The target is a PilZ domain-containing protein from Erythrobacter, and the sequence used here may be just one domain of it. The site we are looking at is a surface of strands and neighbouring loops, with hydrophobic, polar and charged side chains close together. Our binder is a nanobody of 121 residues.

Target sequence: MGTLLTPSRTQPVLIKDVSATGAKILVRRPVRDKTGLLAWEDRKVWCEVVWVDGLMLGLHFLEAQAVEEDDF

Starting nanobody: QVQLVETGGGSVQAGDSLTLSCAASERLSGFDMLGWYRQVPGKEREPVAALSVGTGKTNYADSVEGRFTISRDNAKNTMYLRMSSLKPEDTAVYYCAAYRITSSGIVHVYWGQGTQVTVSS

The two are predicted to dock like this:
């Protein structure tokens, strides 16, 4: 289980598959936003939506958890 | 508690530009997403622009893409919406928002009070 934050909506999601570079998720409400923050298992990762099939989404992870805010 | 204050709204003519500001009581780097939303009376509040704090990537509603720009100044704890080529259809109350989400999925959202933008033809 996870949470997807997009500009339009925050919703719980079912994570169907996870790899080093992306995830396949099932959403409860349709997603038209192009990006979102996926949170699960003590991780949160910005994602790009690369395909949509009804309520199933393919996500590509943007920057594999690199710490972009840490500049000393 | 987190406070967001919008300024810069007003009445302008079609084709004009206007920049909205949103000052935060906390550092912007402490949020996950920053955004601008708008609401026309009788309709739901809709997203206009969003900024991922962690990546700097932006997202825009189709109706404003190419005309509006979201940005921020971390030193001033302020985010902006630069609106150009304004149309009467852009008339709305504009709200800024800031999101913080935990890794367990709890979402905290903070809203400004709103500022009116009116575009005359």

Residues are numbered sequentially along each chain, without an antibody numbering scheme. Every structure and every statement about binding here comes from computation, not from experiment. Each design is made by mutating the best one so far, which we call the reference, and is then compared with it. Our first reference is the starting nanobody, which the modelling cannot place on the target with any confidence.

## Design 1: Asp32Asn

We begin in CDR1 with Asp32Asn, and predicted affinity decreases. Asparagine keeps roughly the shape of aspartate but gives up its negative charge. That charge may matter, but neither nanobody has a reliable position on the target, so we cannot point to a lost contact.

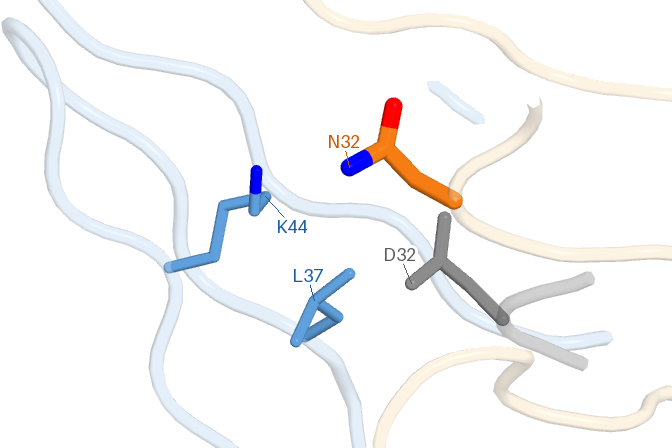
Asp32Asn near target Leu37 and Lys44, with the old side chain in gray, the new one in orange and the target's residues in blue. Here and below, any dashes link polar atoms that lie close in one sampled model; the description keeps to bonds found in a majority of the models.

## Design 2: Asp32Met/Gly54Thr

Asp32Met/Gly54Thr is predicted to bind more weakly than the reference. A flexible hydrophobic chain replaces the CDR1 acid, while a branched residue restricts the backbone at a CDR2 glycine. The placement remains uncertain, and either mutation could be responsible.

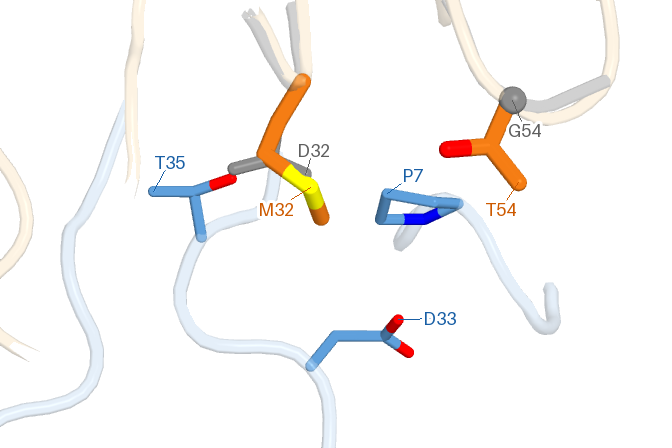
Asp32Met/Gly54Thr with the old binder laid onto the new pose, near target Pro7, Asp33 and Thr35.

## Design 3: Asp32Glu

Asp32Glu is expected to reduce affinity. Glutamate keeps the charge and adds one methylene, so a negative charge alone seems insufficient. With no trustworthy complex, we can only infer that aspartate's short reach and its charge may both count.

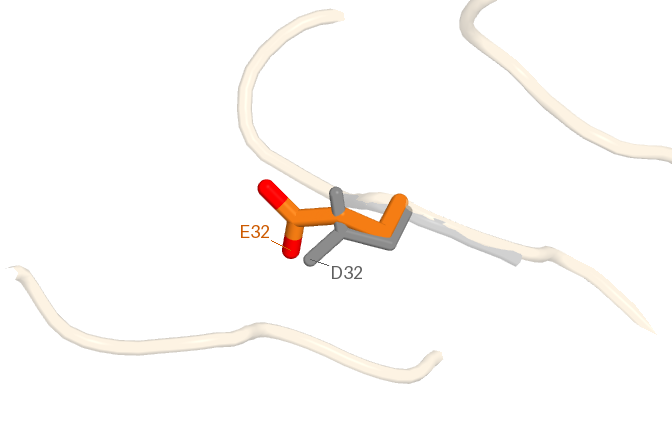
Asp32Glu with the old binder laid onto the new pose, where no target residue is close enough to be drawn.

## Design 4: Gly54Lys/Ser103Tyr

With Gly54Lys/Ser103Tyr, predicted affinity stays about the same. CDR2 gains a positive charge and CDR3 an aromatic ring, yet the nanobody still finds no well-defined position. We learn little about either residue, and the reference stays.

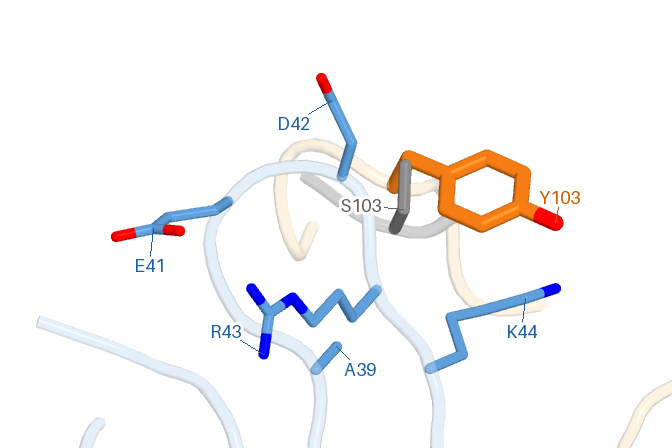
Ser103Tyr near target Ala39, Glu41, Asp42, Arg43 and Lys44.

## Design 5: Ile101Arg/Gly105Gln

Two CDR3 mutations, Ile101Arg/Gly105Gln, are predicted to weaken binding. One trades a hydrophobic side chain for a charged one, and the other removes a glycine's flexibility. Either could be costly, but there are no dependable contacts to tell us which.

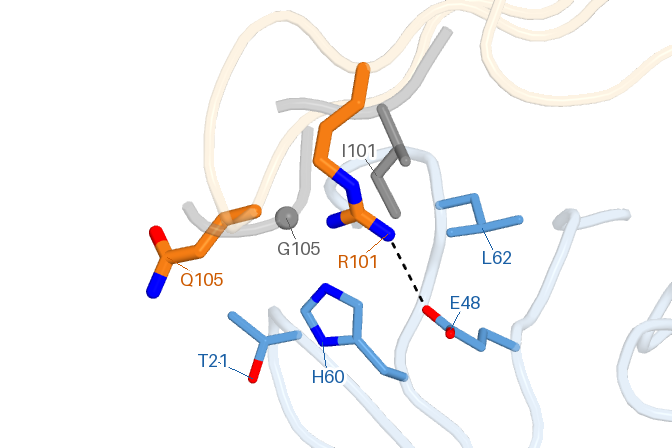
Ile101Arg/Gly105Gln with the old binder laid onto the new pose, near target Thr21, Glu48, His60 and Leu62.

## Design 6: Tyr99Trp/Ile101Trp

For Tyr99Trp/Ile101Trp, predicted affinity decreases. Two large rings give CDR3 more hydrophobic surface, but such surface helps only where there is room to bury it. Crowding is one possibility, though the binding mode is too uncertain to show it.

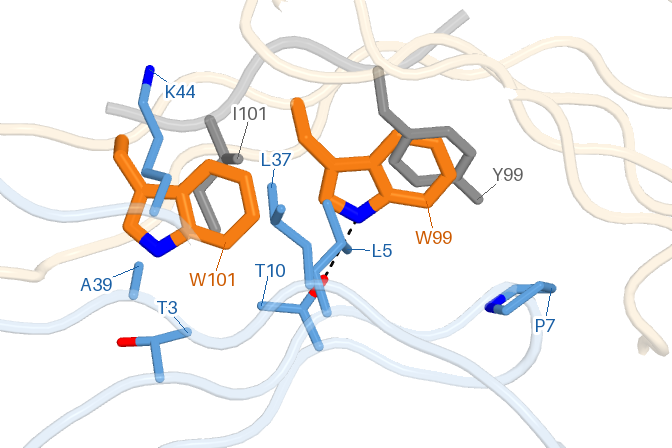
Tyr99Trp/Ile101Trp near target Thr3, Leu5, Pro7, Leu37 and Lys44.

## Design 7: Asn59Gln/Tyr99Arg

Asn59Gln/Tyr99Arg is expected to bind more weakly. It lengthens an amide in CDR2 and replaces a CDR3 ring with a positive charge. Again no convincing complex emerges to explain the result, so we still hold the starting nanobody.

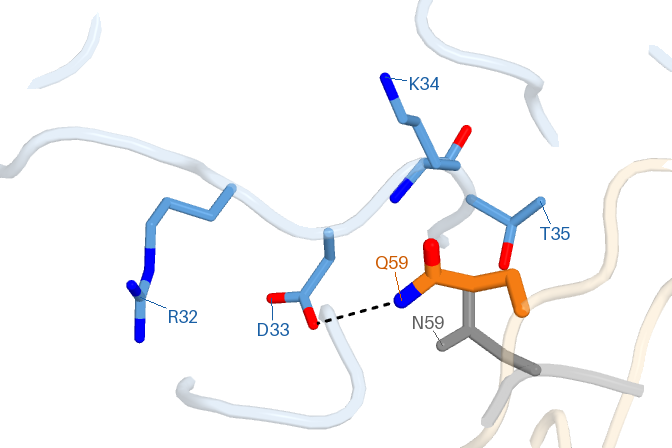
Asn59Gln near target Arg32, Asp33, Lys34 and Thr35.

## Design 8: Thr55Ile

Thr55Ile, in CDR2, is expected to enhance affinity by a large margin. The nanobody now takes up a defined position, with Ile55 resting against the target's Trp46 and Leu62.

Both threonine and isoleucine branch at the beta carbon, but isoleucine has an ethyl group in place of the hydroxyl. It plausibly covers the ring and the leucine without burying a polar group. Because this is a single mutation, we can give it the credit, and this design becomes the reference.

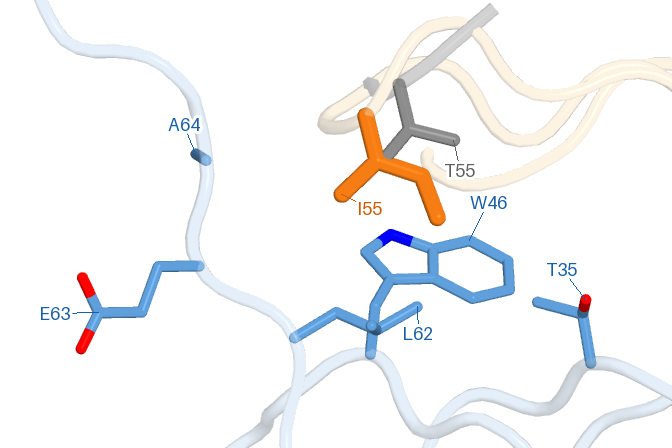
Thr55Ile near target Thr35, Trp46, Leu62, Glu63 and Ala64.

## Design 9: Met33Phe/Lys57Asn

Met33Phe/Lys57Asn is predicted to bind far more weakly, and the defined placement is lost. In the reference, Met33 of CDR1 nestles among target Leu5, Thr6, Pro7 and Trp46, while Lys57 of CDR2 lies against target Thr35.

Methionine can bend to fit between such neighbours, and a rigid phenyl ring may be unable to. However, asparagine also shortens and neutralizes position 57, so we cannot assign the loss to one mutation.

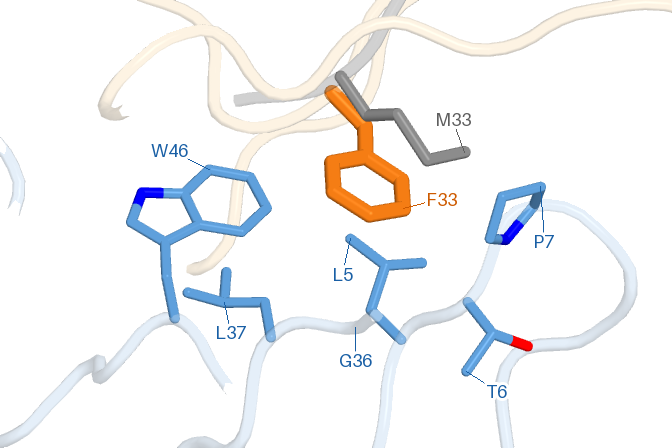
Met33Phe near target Leu5, Thr6, Pro7, Leu37 and Trp46.

## Design 10: Gly54Tyr/Ser103Gln

Gly54Tyr/Ser103Gln brings a large decrease in predicted affinity. Gly54 lightly brushes target Trp46, Ala64 and Gln65, whereas the much larger tyrosine only grazes Trp46. Ser103 sits against target Asp42 and Arg43, whereas glutamine keeps just a faint contact with Asp42.

The binder's Asn59 gains a hydrogen bond to target Thr35, which evidently does not compensate. Both larger residues make less contact than those they replace, suggesting that the loops fit less closely.

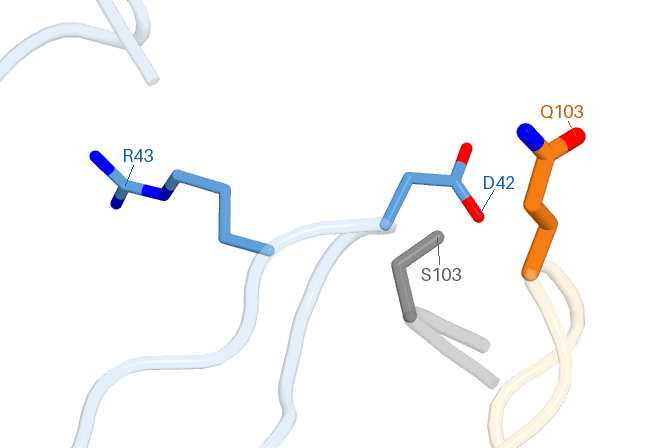
Ser103Gln near target Asp42 and Arg43.

## Design 11: Lys57Arg/Ile101Leu

With Lys57Arg/Ile101Leu, predicted affinity increases. Where Lys57 touched target Thr35, arginine forms a salt bridge with Glu48 and leans against Leu62. In CDR3, Leu101 keeps isoleucine's contacts with target Thr3, Leu37 and Ala39, along with the backbone hydrogen bond to Lys44, and it also reaches Leu5.

Arginine's broad charged tip suits a carboxylate, and leucine branches farther from the backbone, which may fill this patch better. Either could explain the gain, and both are carried into the new reference.

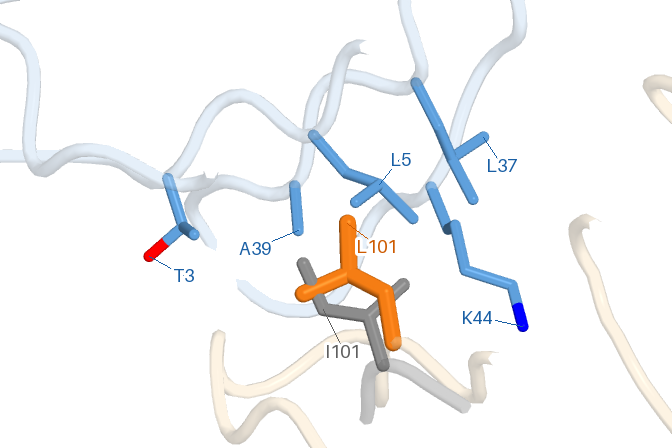
Ile101Leu near target Thr3, Leu5, Leu37, Ala39 and Lys44.

## Design 12: Ile55Gly

Ile55Gly is expected to reduce affinity sharply. Isoleucine covers target Trp46 and Leu62, but glycine has no side chain and makes no lasting contact. It may also loosen the loop. Together with Thr55Ile, this argues that hydrophobic bulk at position 55 anchors the interface.

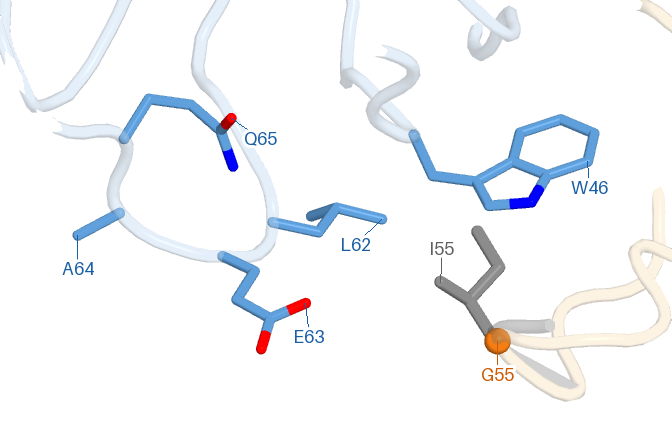
Ile55Gly near target Trp46, Leu62, Glu63, Ala64 and Gln65.

## Design 13: Arg57Phe/Tyr99Phe

Arg57Phe/Tyr99Phe leaves predicted affinity essentially unchanged. Phe57 gives up the salt bridge with target Glu48 and the contact with Leu62, and settles against Thr35. Position 99 touches target Leu5 with or without its hydroxyl.

So the salt bridge may be worth less than it looks, or the two mutations may offset each other. Neither is carried forward from this design.

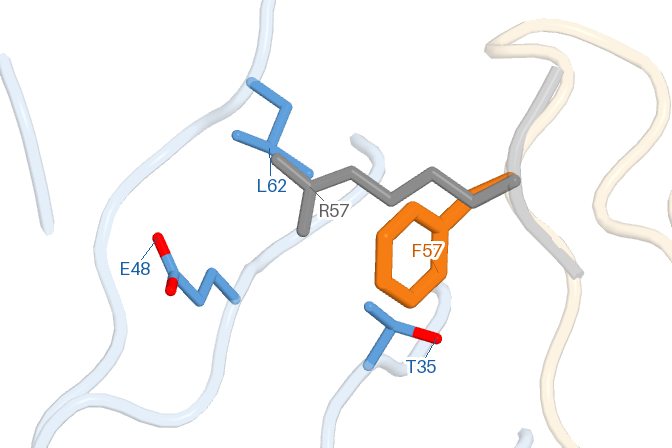
Arg57Phe near target Thr35, Glu48 and Leu62.

## Design 14: Arg57Met

Arg57Met alone is predicted to bind about as tightly as the reference. Methionine also exchanges target Glu48 and Leu62 for Thr35, and this time no second mutation can mask a loss.

The salt bridge therefore appears dispensable, perhaps because exposed charges give up favorable interactions with water in order to pair. This hints that Leu101 contributed to the gain in design 11, without proving it. The reference keeps its arginine.

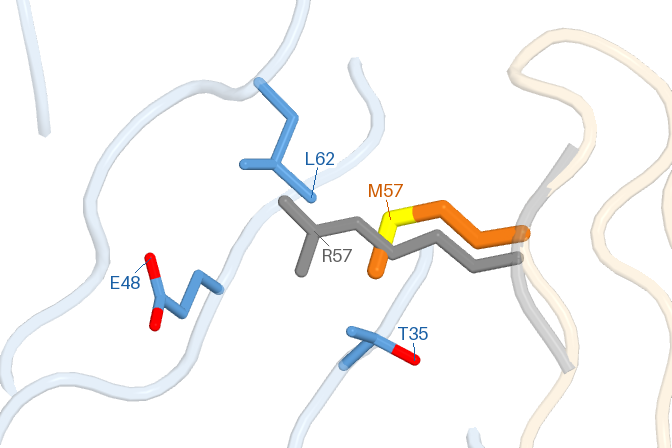
Arg57Met near target Thr35, Glu48 and Leu62.

## Design 15: Ile55Val/Leu101Phe

Predicted affinity decreases steeply with Ile55Val/Leu101Phe. Valine, one carbon smaller, still meets target Trp46 and Leu62. Phe101 still touches target Thr3, Leu5, Leu37 and Ala39, but the backbone hydrogen bond to Lys44 disappears.

The losses spread along CDR3, where Ser103 leaves target Asp42 and Arg43, and Gly105 loses its backbone hydrogen bond to Thr3. A reasonable reading is that the ring pushes the loop out of position, although the smaller valine may contribute too.

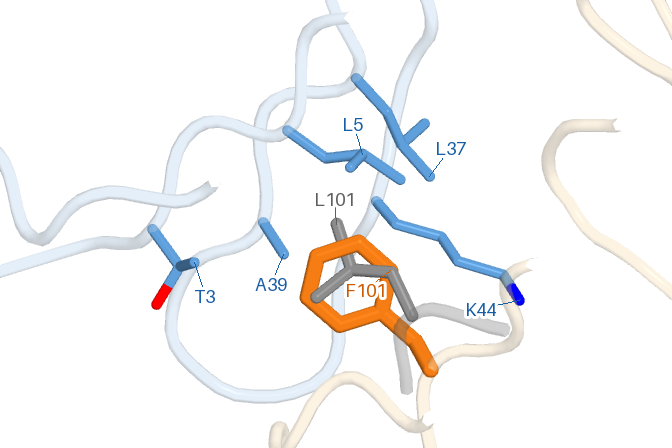
Leu101Phe near target Thr3, Leu5, Leu37, Ala39 and Lys44.

## Design 16: Ser52Asp/Leu101Tyr

Ser52Asp/Leu101Tyr is expected to bind much more weakly, and the nanobody can no longer be placed reliably. In the reference, Ser52 of CDR2 lies against target Trp46, where a carboxylate could be costly to bury. Tyrosine puts another ring where leucine fits between target Leu5 and Leu37.

Every design with an aromatic residue at 101 has lowered predicted affinity. Each also carried a second mutation, so a size limit there remains an inference.

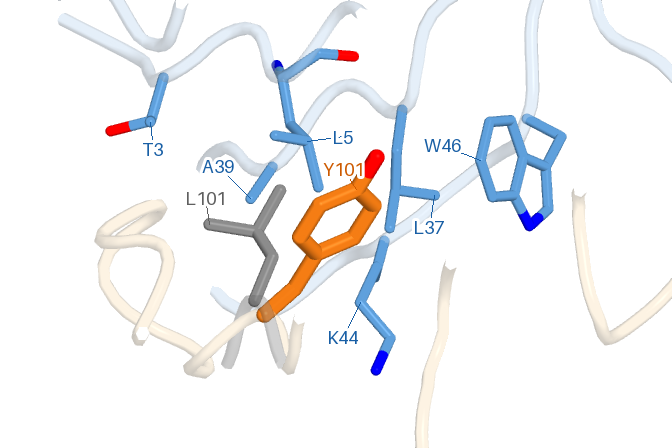
Leu101Tyr with the variant laid onto the earlier design's pose, near target Thr3, Leu5, Leu37, Ala39, Lys44 and Trp46.

## Design 17: Tyr99Phe/Ser103Val

Tyr99Phe/Ser103Val is predicted to bind more tightly. The partners stay the same, with Phe99 against target Leu5 and Val103 against Asp42 and Arg43, so the contacts alone do not explain the gain.

Both mutations remove a hydroxyl, which may make these positions easier to bury, and compact valine could suit the carbon portions of the two charged residues. Tyr99Phe brought no visible benefit in design 13, which hints at valine, but neither mutation is tested alone. Both pass into the new reference.

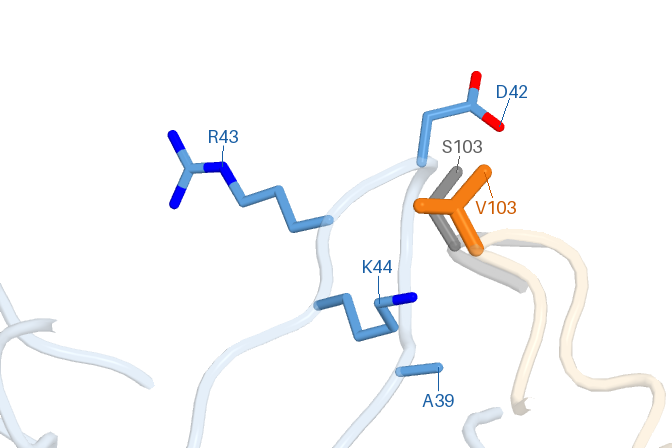
Ser103Val near target Ala39, Asp42, Arg43 and Lys44.

## Design 18: Asn59Ser

Asn59Ser makes no appreciable difference to predicted affinity. Asparagine only skims target Lys34 and Thr35, and serine skims Pro7 instead. The binder's framework Tyr37 also loses its packing against Pro7, with no evident cost. Position 59 seems peripheral, and the reference stands.

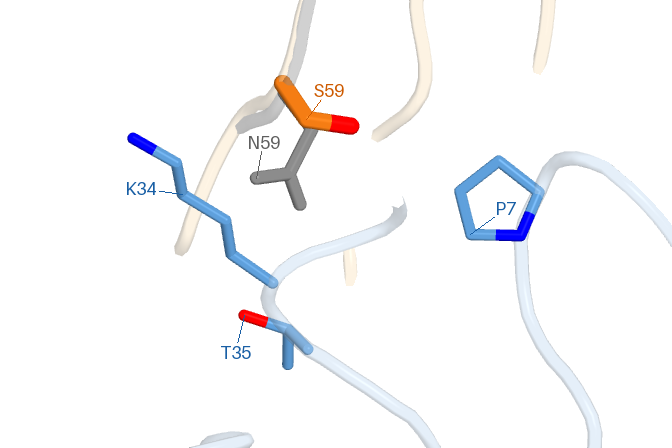
Asn59Ser near target Pro7, Lys34 and Thr35.

## What this target wants

The best design overall is design 17, which carries Thr55Ile/Lys57Arg/Tyr99Phe/Ile101Leu/Ser103Val. It is predicted to bind far more tightly than the starting nanobody, and its interface is modelled with confidence.

Final nanobody: QVQLVETGGGSVQAGDSLTLSCAASERLSGFDMLGWYRQVPGKEREPVAALSVGIGRTNYADSVEGRFTISRDNAKNTMYLRMSSLKPEDTAVYYCAAFRLTVSGIVHVYWGQGTQVTVSS

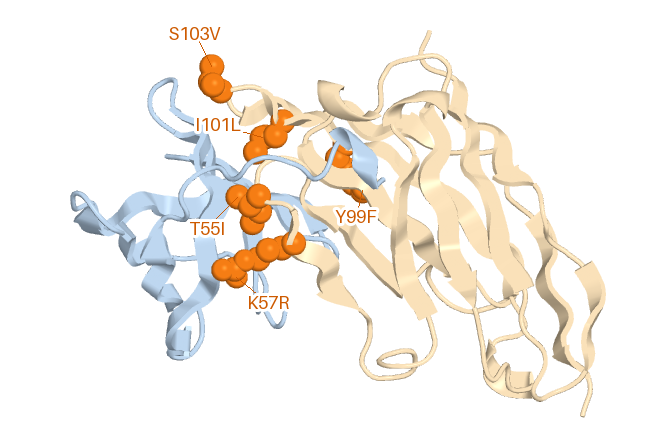
The whole final complex, with the target in pale blue, the binder in pale orange and the side chains that differ from the start as orange spheres.

Above all, the predictions favor well-fitted hydrophobic side chains. The clearest case is the binder's Ile55 over target Trp46 and Leu62, where threonine and glycine both fare far worse. Ser52 and the flexible Met33 also flank Trp46, and Met33 extends to target Leu5, Thr6 and Pro7. Pro7 in turn meets the binder's Ala50 and its framework residues Pro47 and Tyr37, the last of which hydrogen-bonds to the proline's backbone.

Along CDR3, they favor a medium aliphatic residue, leucine, at 101 against target Thr3, Leu5, Leu37 and Ala39. It is accompanied by a phenyl ring at 99 on Leu5 and a compact valine at 103 beside Asp42 and Arg43. The loop should keep its backbone hydrogen bonds, from Leu101 to target Lys44 and from Gly105 to target Thr3.

Among the charges, the predictions favor keeping Asp32, which in the final model pairs with target Lys44 and touches Leu37, although its replacements were all tried before the nanobody had a defined placement. Position 57 is more forgiving, with methionine serving about as well as arginine, and 59 accepts serine or asparagine.

The clearest thing to avoid is stripping the hydrophobic side chain from 55. On the weaker evidence of paired mutations, the predictions also disfavor rings at 33, 54 and 101, an acid at 52, and a long polar side chain at 103.